Mutating a minibinder against a bacterial DUF4286 domain-containing protein

Target, a bacterial DUF4286 domain-containing protein: MNLYEIWVDLAPGAKDRELISAIQNWLDHHVQNQTIETYRISRRKFGFGFAPLGEFHITIETSDLAQLDAAFSLTATRTGDVEHLHREVYSRVTNYHAALYRDFPDPQDMR

Starting minibinder: MTEEDIERILEALAREVYPGLPPLKARVALHMAREVLSINAEHSPGYRTAFPDERGRLLARVRPDNRLEVIR

The two are predicted to dock like this:
Amino acid sequence: MNLYEIWVDLAPGAKDRELISAIQNWLDHHVQNQTIETYRISRRKFGFGFAPLGEFHITIETSDLAQLDAAFSLTATRTGDVEHLHREVYSRVTNYHAALYRDFPDPQDMR
Amino acid sequence: MTEEDIERILEALAREVYPGLPPLKARVALHMAREVLSINAEHSPGYRTAFPDERGRLLARVRPDNRLEVIR
């Protein structure tokens, strides 16, 4: 699996329930179109250490880079329903951080 | 930061930071970079995006003048 990990804070004046609904609308569309496998939304309970981890954590799972690229290509078109769904999420967040992870060890090395 | 600034930063990332990546991996990396730059430009105007490697070493960062600084 490739794991696209996103951390964000709620934007000033935005509502947490509205943000979550927007994320679900956006990512459910991608699941239905098979451009992602699944996603998970988490909210920080406690923070430990010095890393500036965001209030909300979103994990997006794809089977490979090609699937993730297809998801980005749909979002990047700036027209159509996917761009609207995407904008409804990112108008409600600040301090966006992301990284791409992969399963480790590699399946071939799990011996 | 404007869309023109973002495009210029993405071109510099492709040329200076990711020149040896396979095309698919480079395209995904640049899409992720566009997300970070675009979202933070609108909602976190003081934020300066950084681009670490897989071990957390800084490869590049956005300067206050919206140009990419490549770190050696």
């Amino acid at each position: 699996m490739n794991l696209y990990e996103i951390w964000v804070d709620l934007a000033p004046g935005a509502k947490d329930r509205e943000l979550i609904s927007a994320i679900q609308n956006w990512l459910d569309h991608h699941v239905q179109n098979q451009t992602i496998e699944t996603y998970r939304i988490s909210r920080r309970k406690f923070g430990f250490g010095f890393a500036p981890l965001g209030e909300f954590h979103i994990t997006i799972e794809t089977s490979d880079l090609a699937q993730l690229d297809a998801a980005f290509s749909l979002t990047a078109t700036r027209t159509g329903d996917v761009e609207h769904l995407h904008r409804e999420v990112y108008s409600r967040v600040t301090n966006y951080h992301a990284a791409l992870y992969r399963d480790f060890p590699d399946p071939q090395d799990m011996r | 930061m404007t869309e023109e600034d973002i495009e210029r930063i993405l071109e510099a990332l492709a040329r200076e930071v990711y020149p040896g990546l396979p095309p698919l991996k480079a395209r995904v990396a640049l899409h992720m970079a566009r997300e970070v730059l675009s979202i933070n430009a609108e909602h976190s105007p003081g934020y300066r995006t950084a681009f670490p490697d897989e071990r957390g070493r800084l490869l590049a960062r956005v300067r206050p003048d919206n140009r990419l600084e490549v770190i050696r």

All structures and effects on binding here are computed predictions, best read as informed guesses, and none was measured.

The first candidate, S44Q, seemed to leave predicted affinity intact. The binder's Ser44, in a loop after its second helix, had hydrogen-bonded to both the backbone and side chain of the target's Asn95. Glutamine kept the side-chain bond, while the binder's Asn40 picked up the backbone. That exchange may explain the tie, and the starting sequence remained the working design.

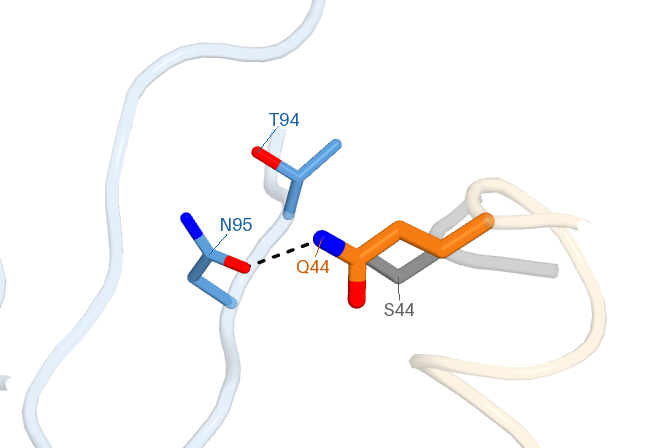
S44Q near the target's Thr94 and Asn95, with the old side chain in gray, the new one in orange and target residues in blue. Throughout, dashed lines are the polar contacts of just the one model drawn; the text follows the consensus of the predictions, so the two can differ.

Modelled binding after L24I was essentially unchanged. The binder's Leu24, on the second helix, rested against the target's Leu65, Ala66 and Asp69. Isoleucine, equally large and greasy, covered the same patch despite branching differently. Leucine stayed.

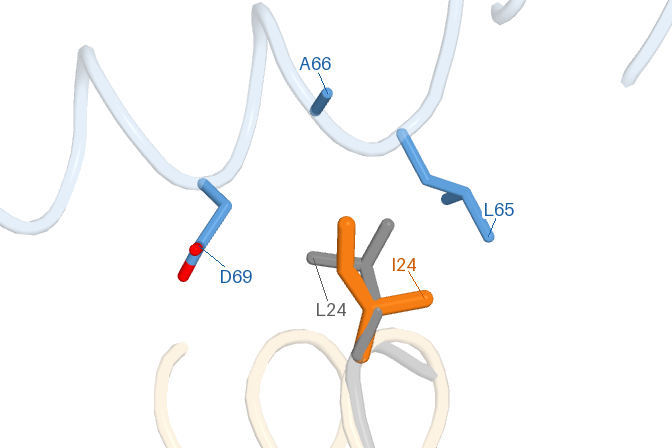
L24I beside the target's Leu65, Ala66 and Asp69.

Predicted affinity after E3T also stayed about level. This position lies on the binder's first helix, where neither glutamate nor threonine made a lasting contact with the target, so the charge apparently mattered little. The mutation was not kept.

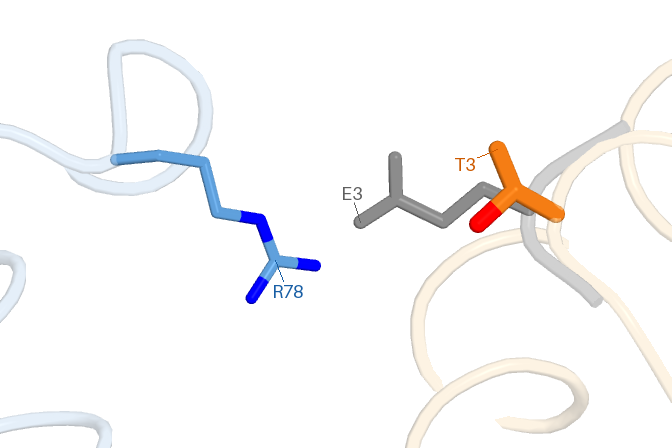
E3T, drawn with the target's Arg78.

With L24H, the binder was predicted to hold the target less firmly. Where leucine had covered the target's Leu65, Ala66 and Asp69, histidine only grazed Leu65. A flat, polar ring was probably a poor substitute for an aliphatic side chain on this patch. The working design kept Leu24.

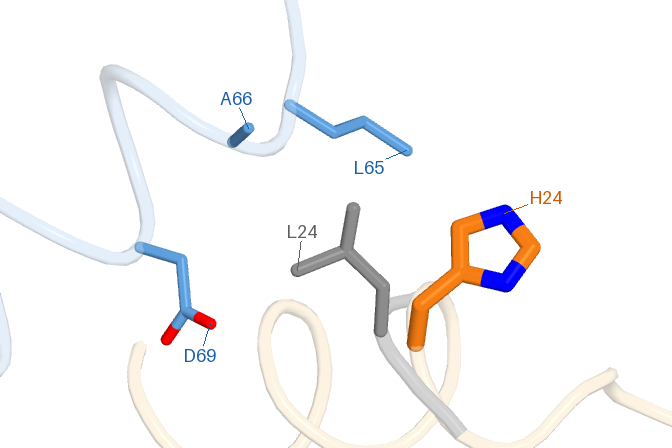
L24H with the target's Leu65, Ala66 and Asp69.

Had V36I been adopted, the target would be expected to stay about as tightly held. Valine and isoleucine both leaned on the target's Tyr96 from the binder's second helix. The added carbon found no new partner, and the neighboring Glu35 of the binder lost its own packing against that tyrosine. Valine was retained.

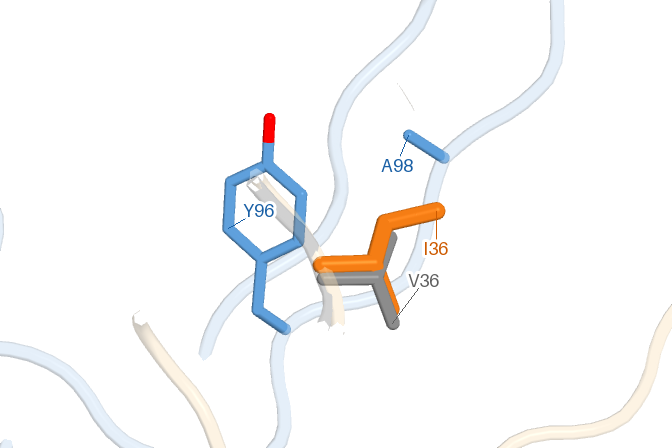
V36I next to the target's Tyr96 and Ala98.

Y47R appeared to make little difference to computed affinity. The binder's loop residue Tyr47 had lain against the target's His97 and hydrogen-bonded to it. Arginine let go of His97 and bonded to the target's Asn95 instead, plausibly an even trade. Tyrosine stayed for the next candidate.

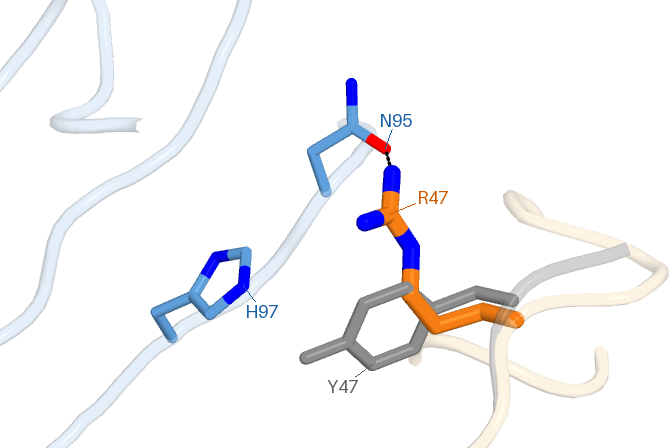
Y47R alongside the target's Asn95 and His97.

Binding after H31R improved in the prediction. The binder's His31, midway along the second helix, had only packed against the target's Phe72. Arginine preserved that contact, formed a salt bridge with the target's Asp69, and hydrogen-bonded to the Asp69 backbone and to Ser73. Its long stem and charged tip likely suited a site with an aromatic ring beside an acid. H31R entered the working design.

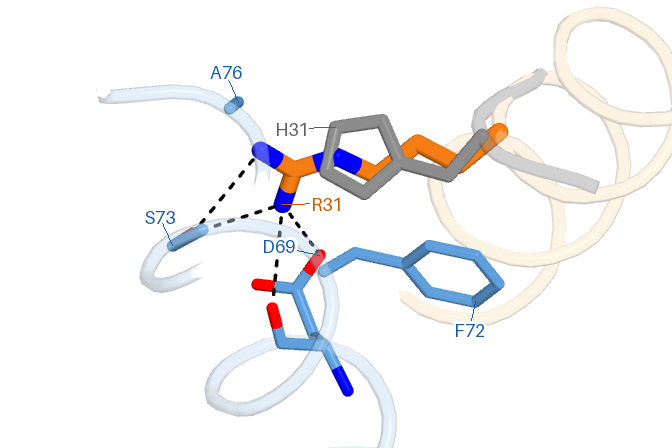
H31R among the target's Asp69, Phe72, Ser73 and Ala76.

Predicted affinity after N40E fell sharply. The binder's Asn40, on the second helix, had packed against the target's Tyr96 and hydrogen-bonded to its backbone. With glutamate, the complex could no longer be modelled with confidence, so the new contacts are unknown. One plausible cause is that glutamate is longer, charged and unable to donate a hydrogen bond as the amide can. Asn40 stayed.

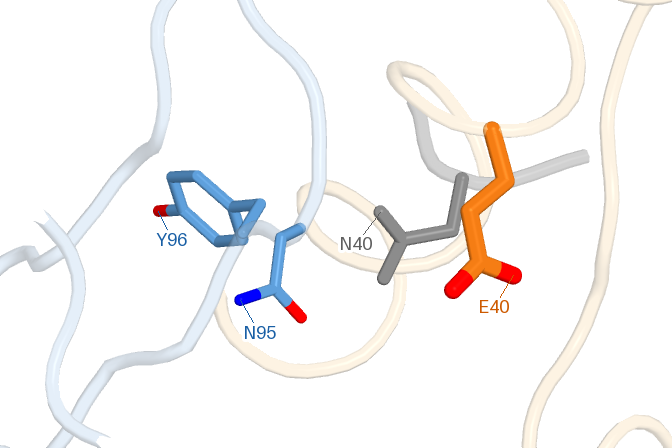
N40E with the target's Asn95 and Tyr96.

With Y47W, the modelled binder held the target about as firmly as the working design did. There, the binder's Tyr47 touched the target's Asn95 and hydrogen-bonded to His97, whereas tryptophan made no persistent contact. This suggested that the tyrosine's interactions had been worth little overall. Tryptophan was not carried forward.

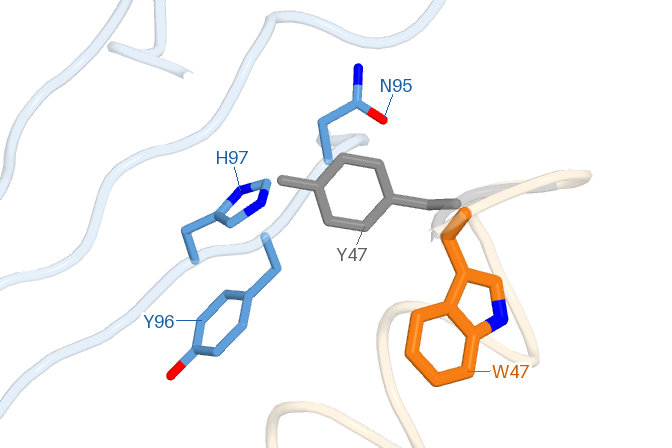
Y47W near the target's Asn95, Tyr96 and His97.

Adopting S44L would have left the predicted grip much the same. Leucine lost the serine's hydrogen bond to the backbone of the target's Asn95 and found no steady partner, and the binder's His43 and Tyr47 shed some packing. As with S44Q, the binder's Asn40 took over the backbone bond, perhaps making serine dispensable. The working design was unchanged.

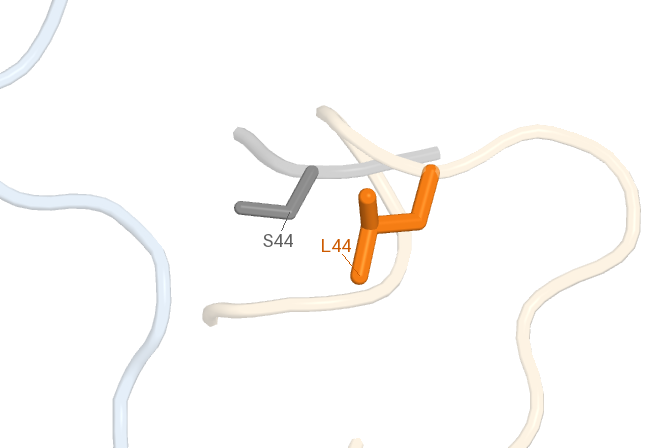
S44L, with the old binder laid onto the new pose and no target residue close enough to draw.

E35I seemed to diminish predicted affinity. The binder's Glu35, on the second helix, had hydrogen-bonded to the target's His86 and packed against Tyr96. Isoleucine touched both, plus Phe72, but could not hydrogen-bond. The binder's Val28 and Asn40 also lost packing against the target's Leu68 and Tyr96, respectively. The bulky branched side chain may have disturbed how the helix sat, though the contacts did not single out a cause. Glutamate was kept.

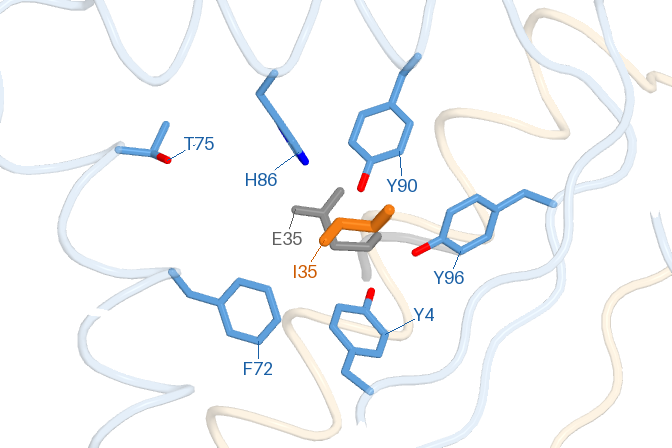
E35I surrounded by the target's Tyr4, Phe72, Thr75, His86, Tyr90 and Tyr96.

Computed binding after Y47L was stronger. Leucine gave up the tyrosine's hydrogen bond to the target's His97 but nestled against both Asn95 and His97. Since arginine and tryptophan had brought no gain, a compact nonpolar side chain may simply have fitted this surface better than a long or aromatic one. Y47L joined H31R in the working design.

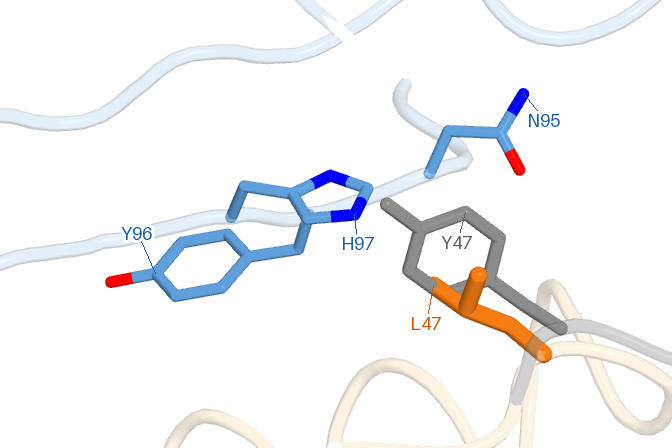
Y47L by the target's Asn95, Tyr96 and His97.

Expected affinity after E35P was roughly unchanged. In the working design, the binder's Glu35 now packed against the target's His86 and Tyr96 and hydrogen-bonded to the latter. Proline packed against Tyr90 and Tyr96 instead. Proline usually strains a helix, and the contacts did not explain its tolerance here, but the result argued against blaming the E35I setback on a lost hydrogen bond alone. Glu35 remained.

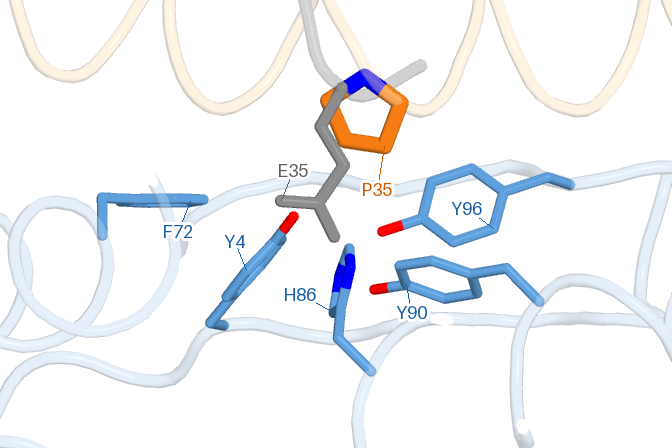
E35P amid the target's Tyr4, Phe72, His86, Tyr90 and Tyr96.

With M32R, the binder was predicted to hold the target far less firmly. The binder's Met32 had reached from the second helix into a hydrophobic pocket formed by the target's Tyr4, Phe72, Ala99 and Leu100. Arginine yielded no reliable placement of the binder, most likely because burying a charge among those residues is costly. Methionine was retained.

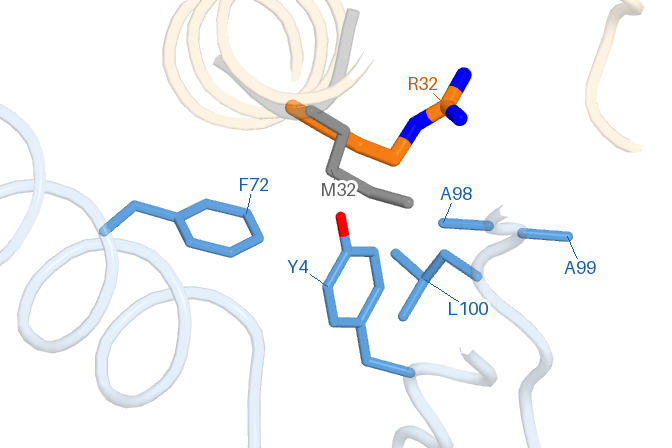
M32R with the target's Tyr4, Phe72, Ala98, Ala99 and Leu100.

Had R31I been adopted, the target would be expected to be held more weakly. Isoleucine still touched the target's Phe72 but lost the arginine's salt bridge and hydrogen bonds at Asp69 and Ser73. Histidine had likewise reached only Phe72, so both comparisons pointed to the polar contacts as arginine's advantage. Arg31 stayed.

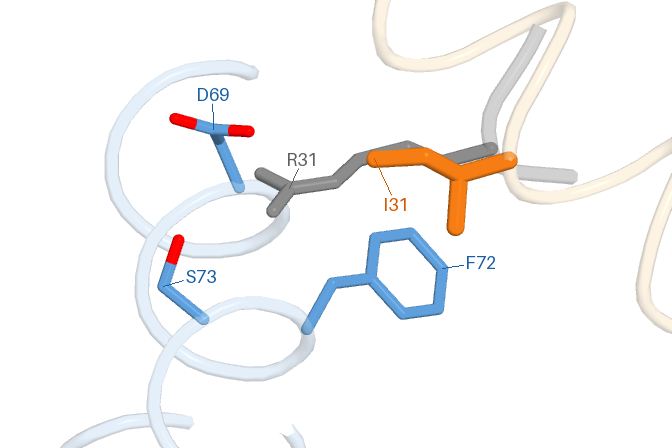
R31I facing the target's Asp69, Phe72 and Ser73.

H43Q appeared to enhance modelled affinity. At the end of the binder's second helix, His43 had hydrogen-bonded to the backbone of the target's Tyr90 and packed against Ser91 and Thr94. Glutamine kept those interactions and added bonds to the backbone of Ser91 and Val93, probably because a flexible amide could reach them more easily than a rigid ring. The binder's Glu42 also gained a salt bridge with the target's Arg87. H43Q went into the working design.

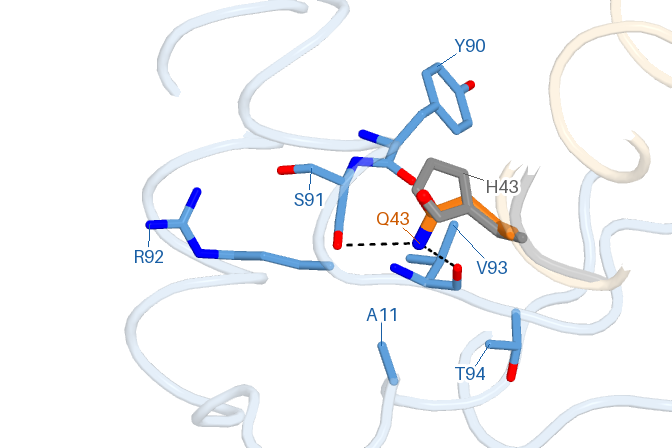
H43Q with the target's Ala11, Tyr90, Ser91, Arg92, Val93 and Thr94.

Predicted binding after P52V improved. Position 52 lies in the binder's first strand, and neither residue there made a steady contact with the target. Farther off, the binder's Glu35 gained hydrogen bonds to the target's Tyr4 and Tyr96. Valine suits strands better than proline and may have steadied the fold, but the contacts could not establish that. P52V was carried forward.

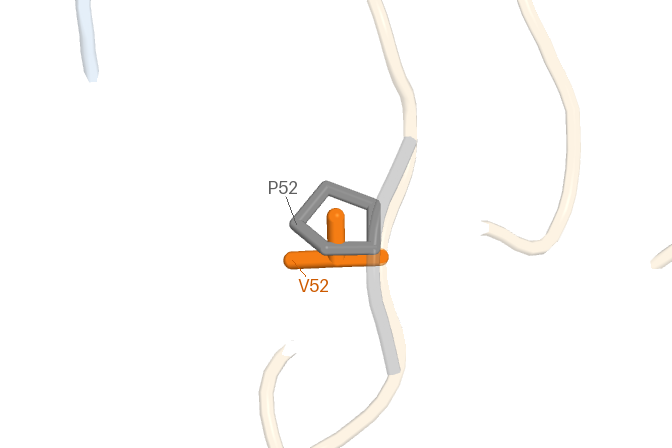
P52V, with no target residue near enough to be drawn.

Computed affinity after K25R was about the same. Lysine and arginine both lay against the target's Leu65 from the binder's second helix, presumably through their similar hydrocarbon stems, and neither formed a salt bridge with the target. Lysine was kept.

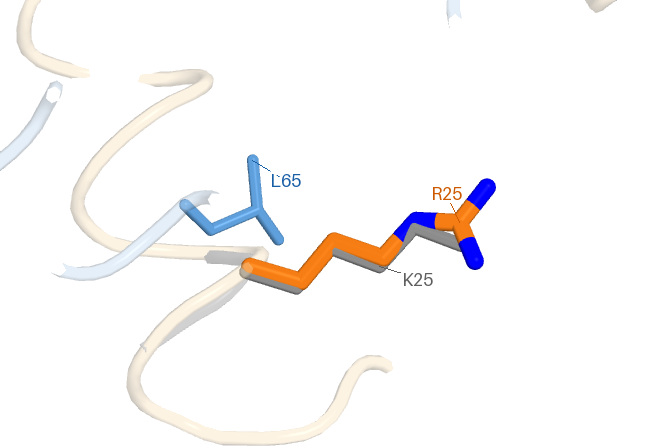
K25R beside the target's Leu65.

The best design overall was therefore H31R+H43Q+Y47L+P52V. It was predicted to bind far better than the starting minibinder, with a confidently modelled interface.

Final minibinder: MTEEDIERILEALAREVYPGLPPLKARVALRMAREVLSINAEQSPGLRTAFVDERGRLLARVRPDNRLEVIR

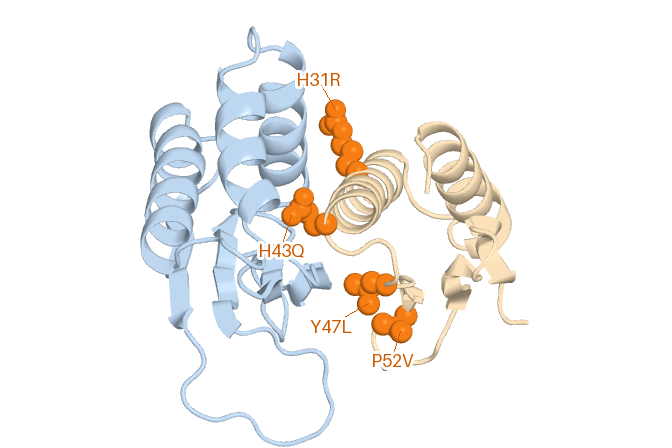
The whole final complex, with the target in pale blue, the binder in pale orange and the side chains that differ from the start as orange spheres.

For this target, the predictions favored a binder helix with a hydrophobic center and well-placed polar groups on either side. The binder's Met32 filled the pocket at the target's Tyr4, Phe72, Ala99 and Leu100, while leucine or isoleucine at position 24, together with Val28, covered the patch around the target's Leu65. The binder's Val36 and Ile39 rested on the target's Tyr96. Among polar residues, the predictions favored arginine at binder position 31 for the target's Asp69 and Ser73, and neutral amides at positions 40 and 43 for the target's backbone between Tyr90 and Tyr96. The binder's Arg27 and Glu42 supplied salt bridges to the target's Asp69 and Arg87, though neither was mutated.

Beyond the helix, the predictions preferred leucine at binder position 47 and, away from the interface, valine at 52. Positions 3, 25, 36 and 44 tolerated the replacements tried. The changes most strongly disfavored were the charges introduced at Met32 and Asn40, followed by histidine at 24 and isoleucine at 31 or 35.